# Fitting an antibody to signal peptidase I

How can a binder cover oily side chains without stranding the polar groups beside them? This site on signal peptidase I from [Leptolyngbya] sp. PCC 7376 mixes phenylalanines with histidines, serines and positive charges, and any polar group that loses its water needs a new partner.

Target: MVQISGDSMYPTYRDGTRVLVNLDAYLQKTPESKDVVLALHPFKIGVYIIKRVSHVTDDGRYFVVGDNSFSSSDSRGFGPLRLEKILGRVIETRSHE

Starting antibody Fv: VH: EVQLVESGGGLIQPGGSLRLSCVVSGFTISDNYMSWIRQAPGKGLEWVSVIGDGDHTYYADSVKGRFTISRDSSQNTLYLQMNSLRAEDTAVYYCARFGGAFDAWGQGTLVTVSS VL: DIQMTQSPSPLSASVGDRVTITCQASQDIHPFLNWYQQKPGKAPKLLIHDASNLQAGVPSRFSGSGSGTDFTFTISSLQPEDIATYYCQQGYGPPWTFGGGTKVEIK

Predicted complex (target, then binder):
């Protein structure tokens, strides 16, 4: 169980929303477009992020974006992620509502 | 209310130095990608530099090695140190926030590089 | 660097006309293309992000479409207050690049 912090996945996931993450999702398959993933931030050591996979780049990395159309720190700034940075797939949403 | 206010522009001779400031309110500068974008008189927009996650910085080739972007989180202020200025650096310099697009801009500050 | 080619420039139209501006990227930028309006003496204002998403408070006569390399910005019925220069910008990654701009005038 992981709790969302911040607004980058709004309105899909609101600040404080708890989600289930399958940490085994990518042991035998790779992330796909539209998957919501738990990942390590590439530049902030020990920081976890939750973003949506937009596409796989030509060099096999994962371009991730937040769902919030007004604010997201994601691959548009820090570049696409290597597979080793992707920890699991978000598999269930638990809204406060 | 989101506000970005640039200052520090002025007239400077070629080879000179100038430091621009952008004081930000309504959001935390260290949580955002912050950028400088310039516009020469009568010309289009040109991205200059950005500081983002973990204070990683990127520069346009035209300014690399001459300009340094930085920020002071305690003062919520973005800076652009401009060294070895050239006539082609003459422009209005905007401070802007990037979050997928440049959704917040300051009013700009004019830098004129002329003999 | 990703080059952005914008046309036409300039553009003259009458009030009520449908105005179309195109932007072409030198490589695939997926939907990550933004549109800005700039009035004389003012900072640019974001109108549309990620090809087709209108910013809050932007009139519905403004729209955008496209993905990949070819993008279109449309004003369905030009109003006098729409006199401005319009810029496209690839938001795919730094170095961020802008189109050359399209100055829209009322004839």
């Amino acid at each position: 169980m992981v709790q969302i912090s911040g607004d980058s996945m709004y309105p899909t996931y609101r600040d404080g929303t708890r989600v289930l993450v399958n940490l085994d999702a990518y042991l035998q398959k790779t992330p796909e477009s539209k998957d919501v993933v738990l990942a390590l931030h590439p530049f902030k050591i020990g920081v976890y992020i939750i973003k949506r996979v937009s596409h796989v780049t030509d060099d096999g990395r994962y371009f991730v974006v937040g769902d919030n159309s007004f604010s997201s720190s994601d691959s548009r700034g820090f570049g696409p992620l290597r597979l080793e940075k992707i920890l699991g797939r978000v598999i269930e949403t638990r809204s406060h509502e | 209310e989101v506000q970005l206010v640039e200052s520090g522009g002025g007239l400077i001779q070629p080879g000179g130095s100038l430091r621009l400031s952008c004081v930000v309110s309504g959001f935390t500068i260290s949580d955002n990608y912050m950028s400088w974008i310039r516009q020469a008189p009568g010309k289009g927009l040109e991205w200059v530099s950005v500081i983002g996650d973990g204070d990683h910085t990127y520069y346009a080739d035209s300014v690399k090695g001459r300009f340094t972007i930085s920020r002071d989180s305690s003062q919520n202020t973005l800076y652009l140190q401009m060294n070895s200025l050239r006539a082609e650096d003459t422009a209005v310099y905007y401070c802007a926030r990037f979050g997928g697009a440049f959704d917040a801009w300051g009013q700009g500050t004019l830098v004129t590089v002329s003999s | 660097d990703i080059q952005m080619t914008q046309s036409p420039s300039p553009l003259s139209a009458s009030v009520g006309d449908r105005v179309t501006i195109t932007c072409q990227a030198s490589q695939d930028i997926h939907p990550f293309l933004n549109w800005y309006q700039q009035k004389p003496g003012k900072a640019p204002k974001l109108l549309i992000h990620d090809a087709s998403n209108l910013q809050a408070g932007v009139p519905s006569r403004f729209s955008g479409s496209g993905s990949g390399t070819d993008f279109t910005f449309t004003i369905s019925s030009l109003q006098p207050e729409d006199i401005a220069t319009y810029y496209c910008q690839q938001g795919y990654g730094p170095p961020w690049t802008f189109g050359g701009g399209t100055k829209v005038e009322i004839k």

Structures and effects alike come from a model's assessment of the interface, not from measurement. Antibody residues are marked VH or VL and numbered sequentially along each chain; unmarked residues belong to the target. Each mutant is built from and compared with the working design, the best so far.

## VL H30→N, VL Q55→M and VL G93→D

Problem: VL H30 in CDR-L1 hydrogen-bonds to target H55, VL Q55 in CDR-L2 rests on F70, and VL G93 in CDR-L3 grazes R76. What follows from changing all three?

Solution: The mutant is predicted to bind much more weakly and is discarded. It has no reliable pose, so its contacts cannot reveal which mutation is responsible.

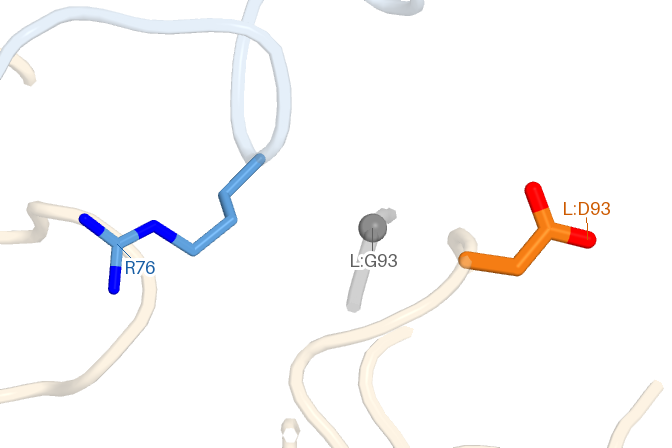
VL G93→D near R76, overlaid on the earlier pose, with old side chains gray, new ones orange and target residues blue. Dashes in these pictures mark polar contacts in a single prediction; the text counts only contacts that most of the models share.

## VL F32→L and VL Y92→I

Problem: VL F32 in CDR-L1 lies against F63, V65 and R76. VL Y92 in CDR-L3 touches F63 and hydrogen-bonds to H55. How do aliphatic replacements compare?

Solution: Predicted binding is far weaker, and the working design stays. The pose is uncertain, but losing two broad rings and a hydroxyl is a plausible cause.

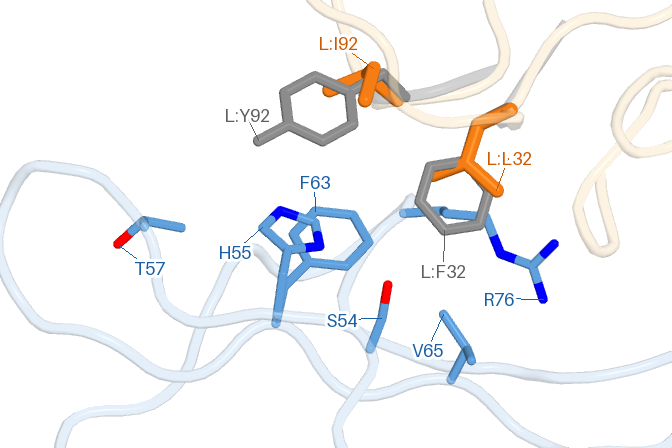
VL F32→L and VL Y92→I, overlaid on the earlier pose, near H55, F63, V65 and R76.

## VH D103→Y and VL P94→R

Problem: VH D103 in CDR-H3 skims F70, while VL P94 in CDR-L3 skims R76 and G77. What do longer side chains do here?

Solution: This mutant is predicted to bind more tightly and becomes the working design. VL R94 hydrogen-bonds to the G77 backbone, a good match for arginine's donors. VH Y103 only brushes F70 and S71, and VH Y33 loses its packing on S73. The new bond may explain the gain, though neither mutation is tested alone.

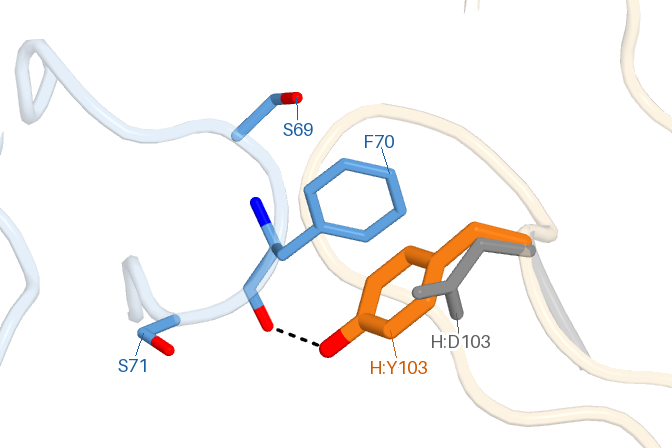
VH D103→Y beside S69, F70 and S71.

## VH G54→F and VH F98→L

Problem: VH G54 in CDR-H2 has no steady contact, and VH F98 in CDR-H3 leans on R76. What happens when one loop gains a ring and the other loses one?

Solution: Predicted binding is essentially unchanged, so neither mutation is adopted. VH F54 meets H41, F43, K44 and V47, and CDR-H3 gains contacts with S69 and F70. However, VH L98 leaves R76, VH Y33 loses its bond to F78, and VH D53 stops packing on F43 and K44. Gains and losses seem to cancel.

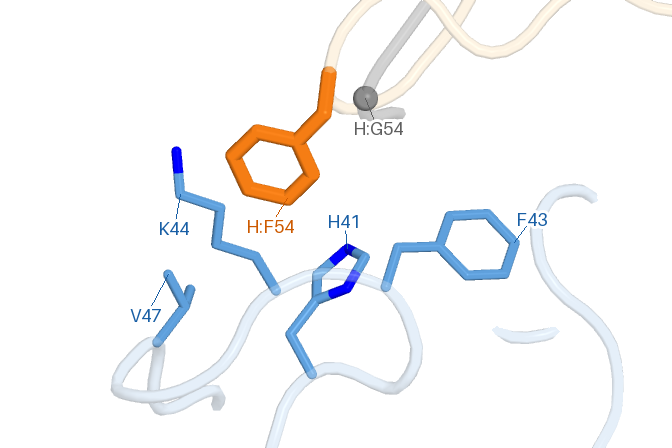
VH G54→F among H41, F43, K44 and V47.

## VH D53→T and VH G100→D

Problem: VH D53 in CDR-H2 hydrogen-bonds to H41 and forms a salt bridge with K44. VH G100 in CDR-H3 grazes R76. What does relocating the negative charge do?

Solution: The mutant is expected to bind much more weakly and is dropped. No dependable pose emerges. Threonine cannot form the salt bridge, and aspartate may crowd the glycine's position.

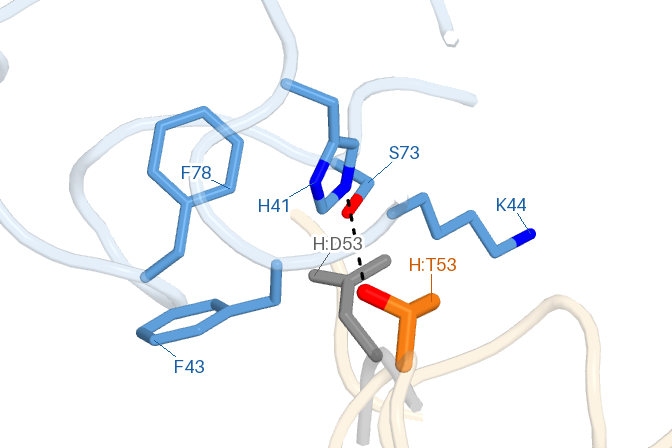
VH D53→T near H41, F43 and K44.

## VH Y33→A and VL F32→Y

Problem: VH Y33 in CDR-H1 covers G77 and hydrogen-bonds to the F78 backbone. VL F32 contacts F63, V65 and R76. What is the net effect of removing one tyrosine and adding another?

Solution: Much weaker binding is predicted, and the pair is rejected. VL Y32 keeps its packing and adds a hydrogen bond to S54, whereas VH A33 loses steady contact. The alanine is therefore the likelier cause.

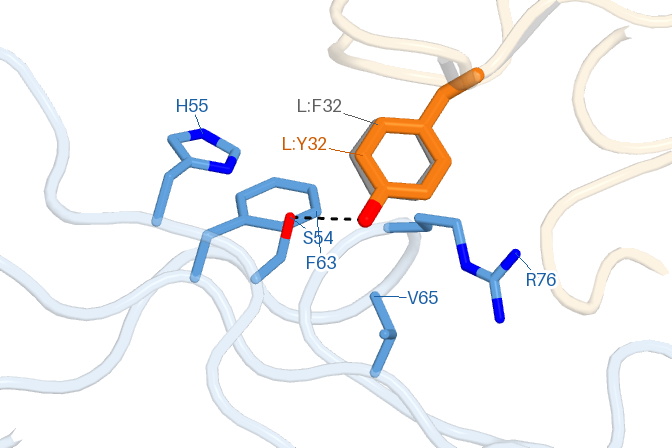
VL F32→Y beside S54, F63, V65 and R76.

## VH G52→L, VH G54→F and VH F98→L

Problem: VH G52 in CDR-H2, like VH G54, has no steady contact, while VH F98 rests on R76. What does a leucine at VH 52 add to the pair tried earlier?

Solution: The mutant is predicted to bind more tightly, and all three mutations carry forward. VH L52 nestles against F43 and G77, while VH F54 covers H41, K44 and V47. VH Y33 regains S73 and shifts its backbone bond from F78 to D74, and VH R97 meets F70. Since the pair alone is neutral, VH L52 makes the difference in this setting, probably by filling a nonpolar gap.

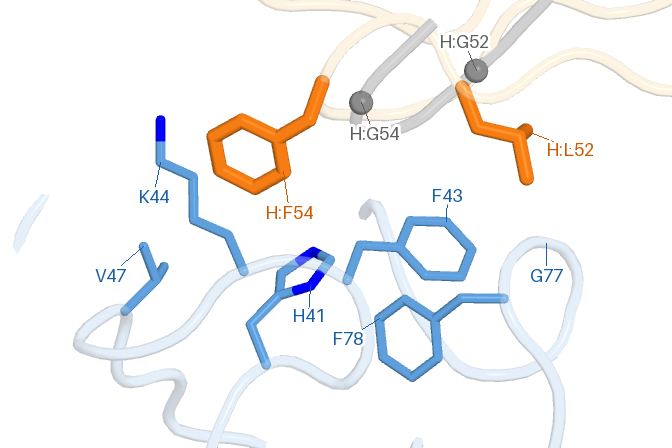
VH G52→L and VH G54→F near H41, F43, K44, V47 and G77.

## VL G93→V and VL W96→Y

Problem: In CDR-L3, VL G93 grazes R76, and VL W96 grazes R76 and G77. How do valine and tyrosine fare?

Solution: Predicted binding tightens, giving a new working design. VL Y96 hydrogen-bonds to the R76 backbone, while VL V93 only brushes F63 and R76. VH Y103 loses a bond to the S69 backbone. The new hydroxyl is the more obvious contributor, but it is not tested separately.

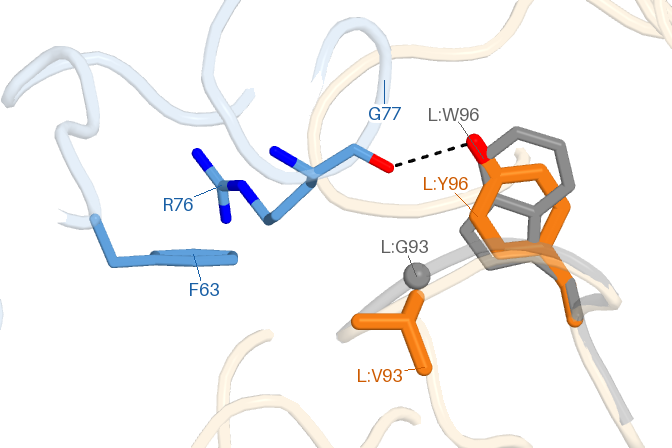
VL G93→V and VL W96→Y beside F63, R76 and G77.

## VH Y58→F, VL G91→D and VL Y92→D

Problem: VH Y58 in CDR-H2 skims F43, VL G91 in CDR-L3 skims R76, and VL Y92 engages H55 and F63. What comes of removing a hydroxyl and placing two acids near the arginine?

Solution: The mutant is predicted to bind far more weakly and is set aside. VH F58 packs against F43, and VL D91 meets R76 without forming a salt bridge. VL D92 hardly reaches H55 or F63. Lost aromatic packing and poorly paired charges probably outweigh the gains.

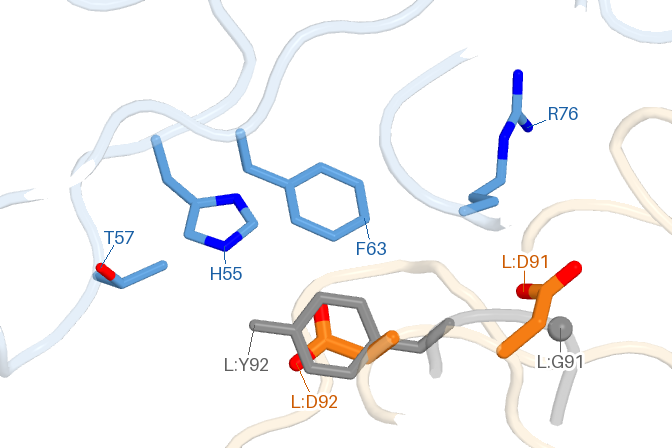
VL G91→D and VL Y92→D near H55, F63 and R76.

## VH L52→W and VL H30→S

Problem: VH L52 touches F43 and G77, and VL H30 packs against and hydrogen-bonds to H55. What if the first grows and the second shrinks?

Solution: The prediction is for much weaker binding, so both stay as they were. VH W52 keeps G77 but loses F43, and VL S30 appears too short to hold H55. Either loss could matter.

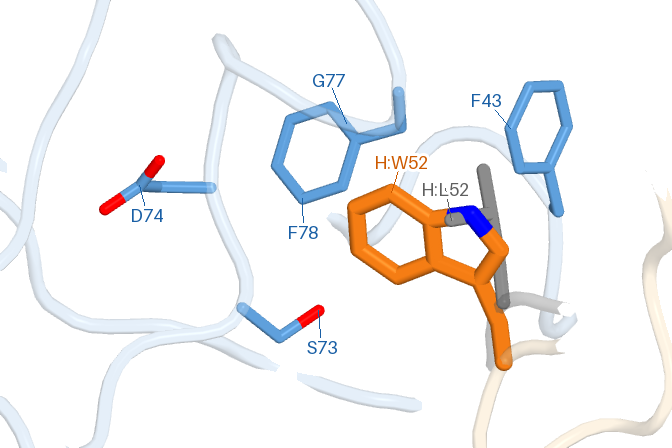
VH L52→W near F43, G77 and F78.

## VH D53→Q, VH R97→Q and VL F32→L

Problem: VH D53 hydrogen-bonds to H41, VH R97 in CDR-H3 rests on F70, and VL F32 spans F63, V65 and R76. How do two amides and a leucine compare?

Solution: They are predicted to bind much more weakly and are not kept. VH Q97 finds a hydrogen bond to the F70 backbone, but VH Q53 loses the bond to H41, and VL L32 holds only F63. Leucine seems unable to cover as much surface as the ring.

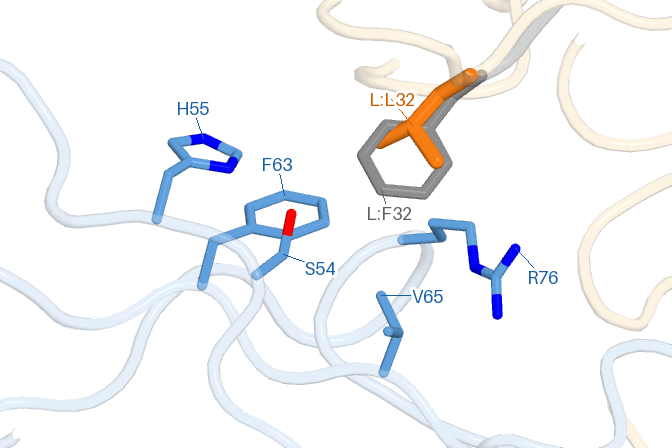
VL F32→L beside F63, V65 and R76.

## VH G99→F, VL D50→E and VL G91→V

Problem: VH G99 in CDR-H3 skims S69, F70 and S72, and VL G91 skims R76. VL D50 in CDR-L2 hydrogen-bonds to S69 and pairs with R76's charge. What does enlarging all three do?

Solution: The mutant is predicted to bind more weakly and is passed over. VH F99 packs against F70, S71 and S72, VL E50 preserves both polar interactions, and VL V91 still only brushes R76. These contacts do not explain the decline.

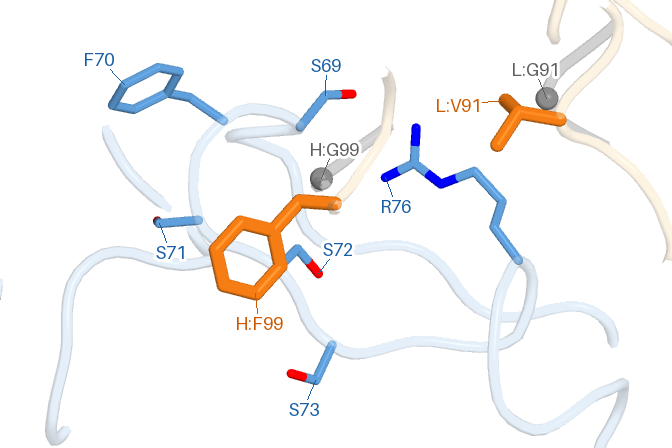
VH G99→F and VL G91→V near F70, S71, S72 and R76.

## VL H30→F and VL F32→G

Problem: VL H30 hydrogen-bonds to H55, and VL F32 covers F63, V65 and R76. What happens when phenylalanine moves along CDR-L1?

Solution: Computed binding is far weaker, and the working design stands. VL F30 still rests on H55 but cannot hydrogen-bond to it, while VL G32 makes no steady contact. Uncovering that hydrophobic patch is probably costly.

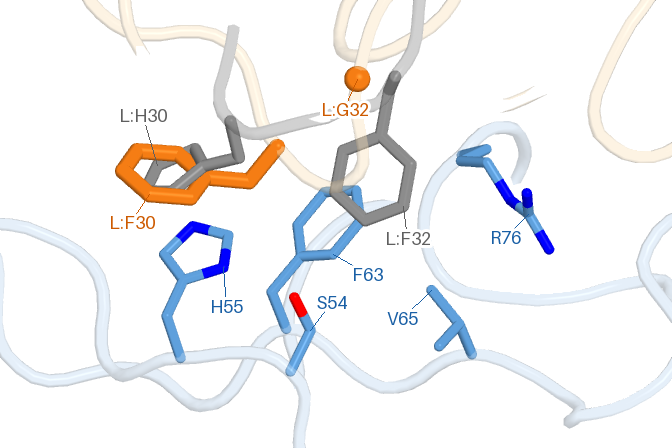
VL H30→F and VL F32→G near H55, F63, V65 and R76.

## VH Y103→D, VL R94→P and VL Y96→W

Problem: VH Y103 now packs against and hydrogen-bonds to S69 and F70. VL R94 and VL Y96 bond to the backbone of G77 and R76, respectively. What does restoring the starting residues do?

Solution: The reverted mutant is predicted to bind much more weakly and is discarded. All these hydrogen bonds vanish, along with a backbone bond between VH G100 and S69. This suggests that the network matters as a group.

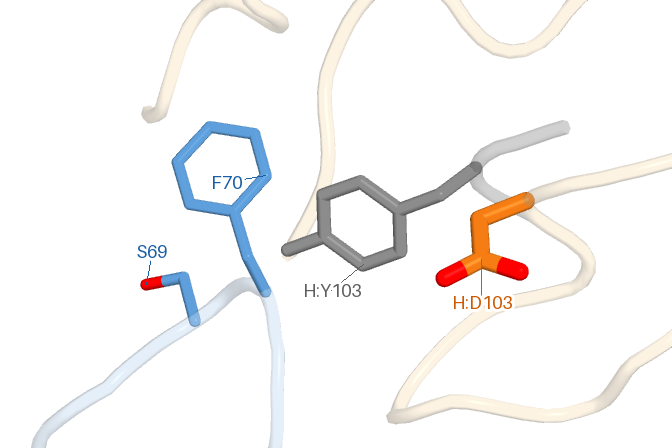
VH Y103→D beside S69 and F70.

## VH L52→F, VH H56→Y and VH Y103→D

Problem: VH L52 and VH H56 in CDR-H2 both touch F43, while VH Y103 holds S69 and F70. How do two new rings and an acid fare?

Solution: Far weaker binding is expected, and nothing carries forward. VH Y56 keeps F43, but VH F52 loses it, as tryptophan did. VH D103 touches F70 without tyrosine's hydrogen bonds, and nearby packing on H41, V47 and G77 thins. A ring at VH 52 may displace its neighbors.

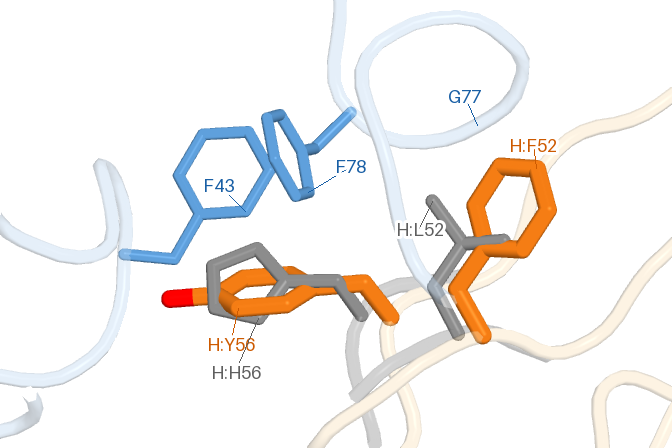
VH L52→F and VH H56→Y near F43, G77 and F78.

## VH D53→I, VL Y92→I and VL Y96→G

Problem: VH D53, VL Y92 and VL Y96 hydrogen-bond to H41, H55 and the R76 backbone, respectively. What do nonpolar replacements do?

Solution: The mutant is predicted to bind much more weakly and is rejected. Its pose is unresolved, but none of the replacements has a side chain that could make those bonds.

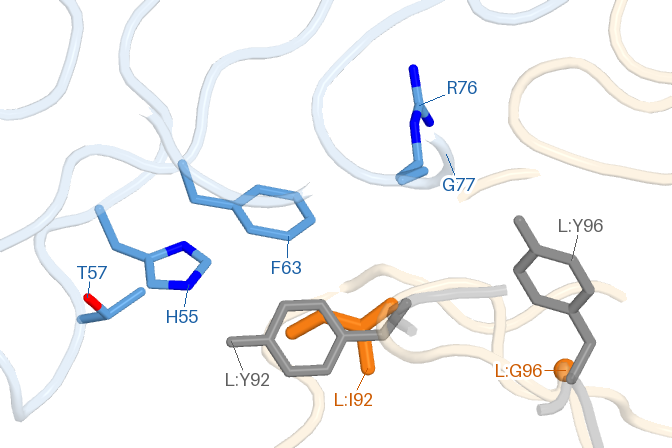
VL Y92→I and VL Y96→G near H55, F63 and R76.

## VH R97→I and VL R94→I

Problem: VH R97 lies against F70, and VL R94 bonds to the G77 backbone. How does isoleucine compare at both positions?

Solution: Predicted binding weakens, so the arginines remain. VH I97 loses steady contact, and VL I94 merely brushes R76 and G77. Isoleucine probably lacks the reach, and it offers no side-chain donor.

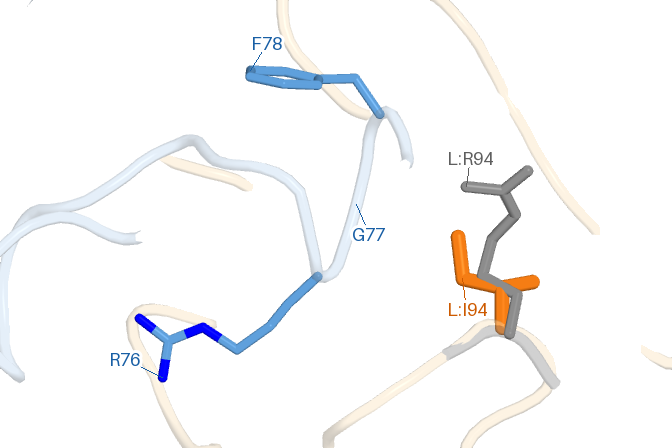
VL R94→I beside R76, G77 and F78.

## VH Y33→R, VH G100→F and VL Y92→F

Problem: VH Y33 covers S73 and G77 and bonds to the D74 backbone. VH G100 uses its own backbone to bond to S69, and VL Y92 bonds to H55. What follows from replacing all three?

Solution: The mutant is predicted to bind far more weakly and is dropped. Without a trustworthy pose, crowding at VH 100 and the loss of two tyrosine hydroxyls remain only possible causes.

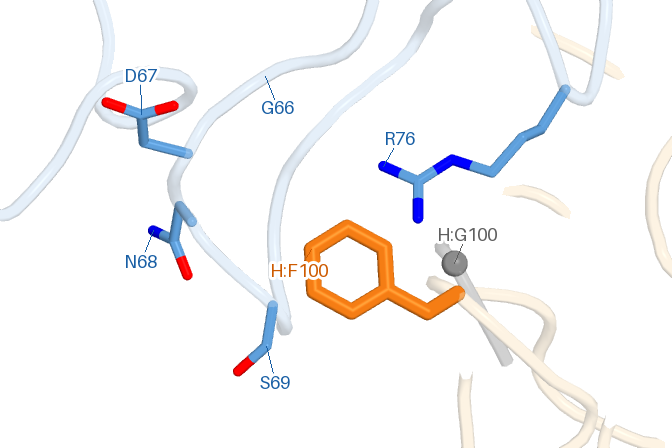
VH G100→F near N68, S69 and R76.

## The final design

The best design carries VH G52→L, VH G54→F, VH F98→L, VH D103→Y, VL G93→V, VL P94→R and VL W96→Y. It is predicted to bind much more tightly than the start, with a confidently modelled interface.

Final sequence: VH: EVQLVESGGGLIQPGGSLRLSCVVSGFTISDNYMSWIRQAPGKGLEWVSVILDFDHTYYADSVKGRFTISRDSSQNTLYLQMNSLRAEDTAVYYCARLGGAFYAWGQGTLVTVSS VL: DIQMTQSPSPLSASVGDRVTITCQASQDIHPFLNWYQQKPGKAPKLLIHDASNLQAGVPSRFSGSGSGTDFTFTISSLQPEDIATYYCQQGYVRPYTFGGGTKVEIK

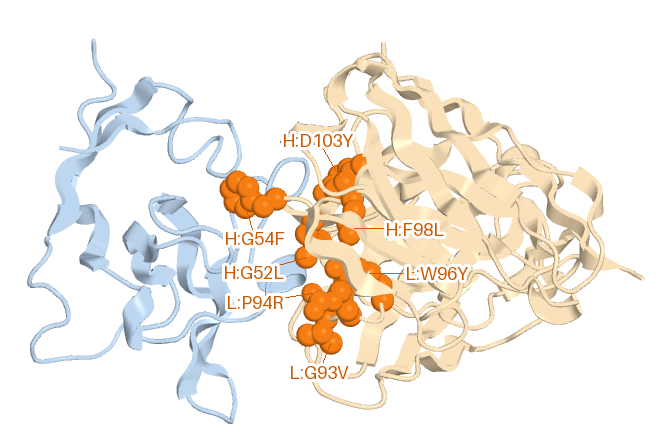
The final complex, with the target pale blue, the binder pale orange and side chains that differ from the start as orange spheres.

## What this target wants

The predictions favor closely fitted packing backed by hydrogen bonds. Around H41 and F43, they favor leucine at VH 52, accompanied by aspartate at VH 53 and phenylalanine at VH 54. Across H55, F63 and V65, they favor an aromatic ring at VL 32, flanked by rings that can hydrogen-bond, VL H30 and VL Y92.

From S69 to G77, the target's backbone offers partners for tyrosines at VH 33, VH 103 and VL 96, arginine at VL 94, and the backbone of VH G100. VH R97 covers F70, and an acid at VL 50 pairs with R76.

The models disfavor mutants that shrink the contacting rings, remove hydrogen-bonding groups, put a ring at VH 52, or enlarge the glycines at VH 99, VH 100 and VL 91. Because these mutations come in groups, the evidence is firmer for the overall pattern than for any single position.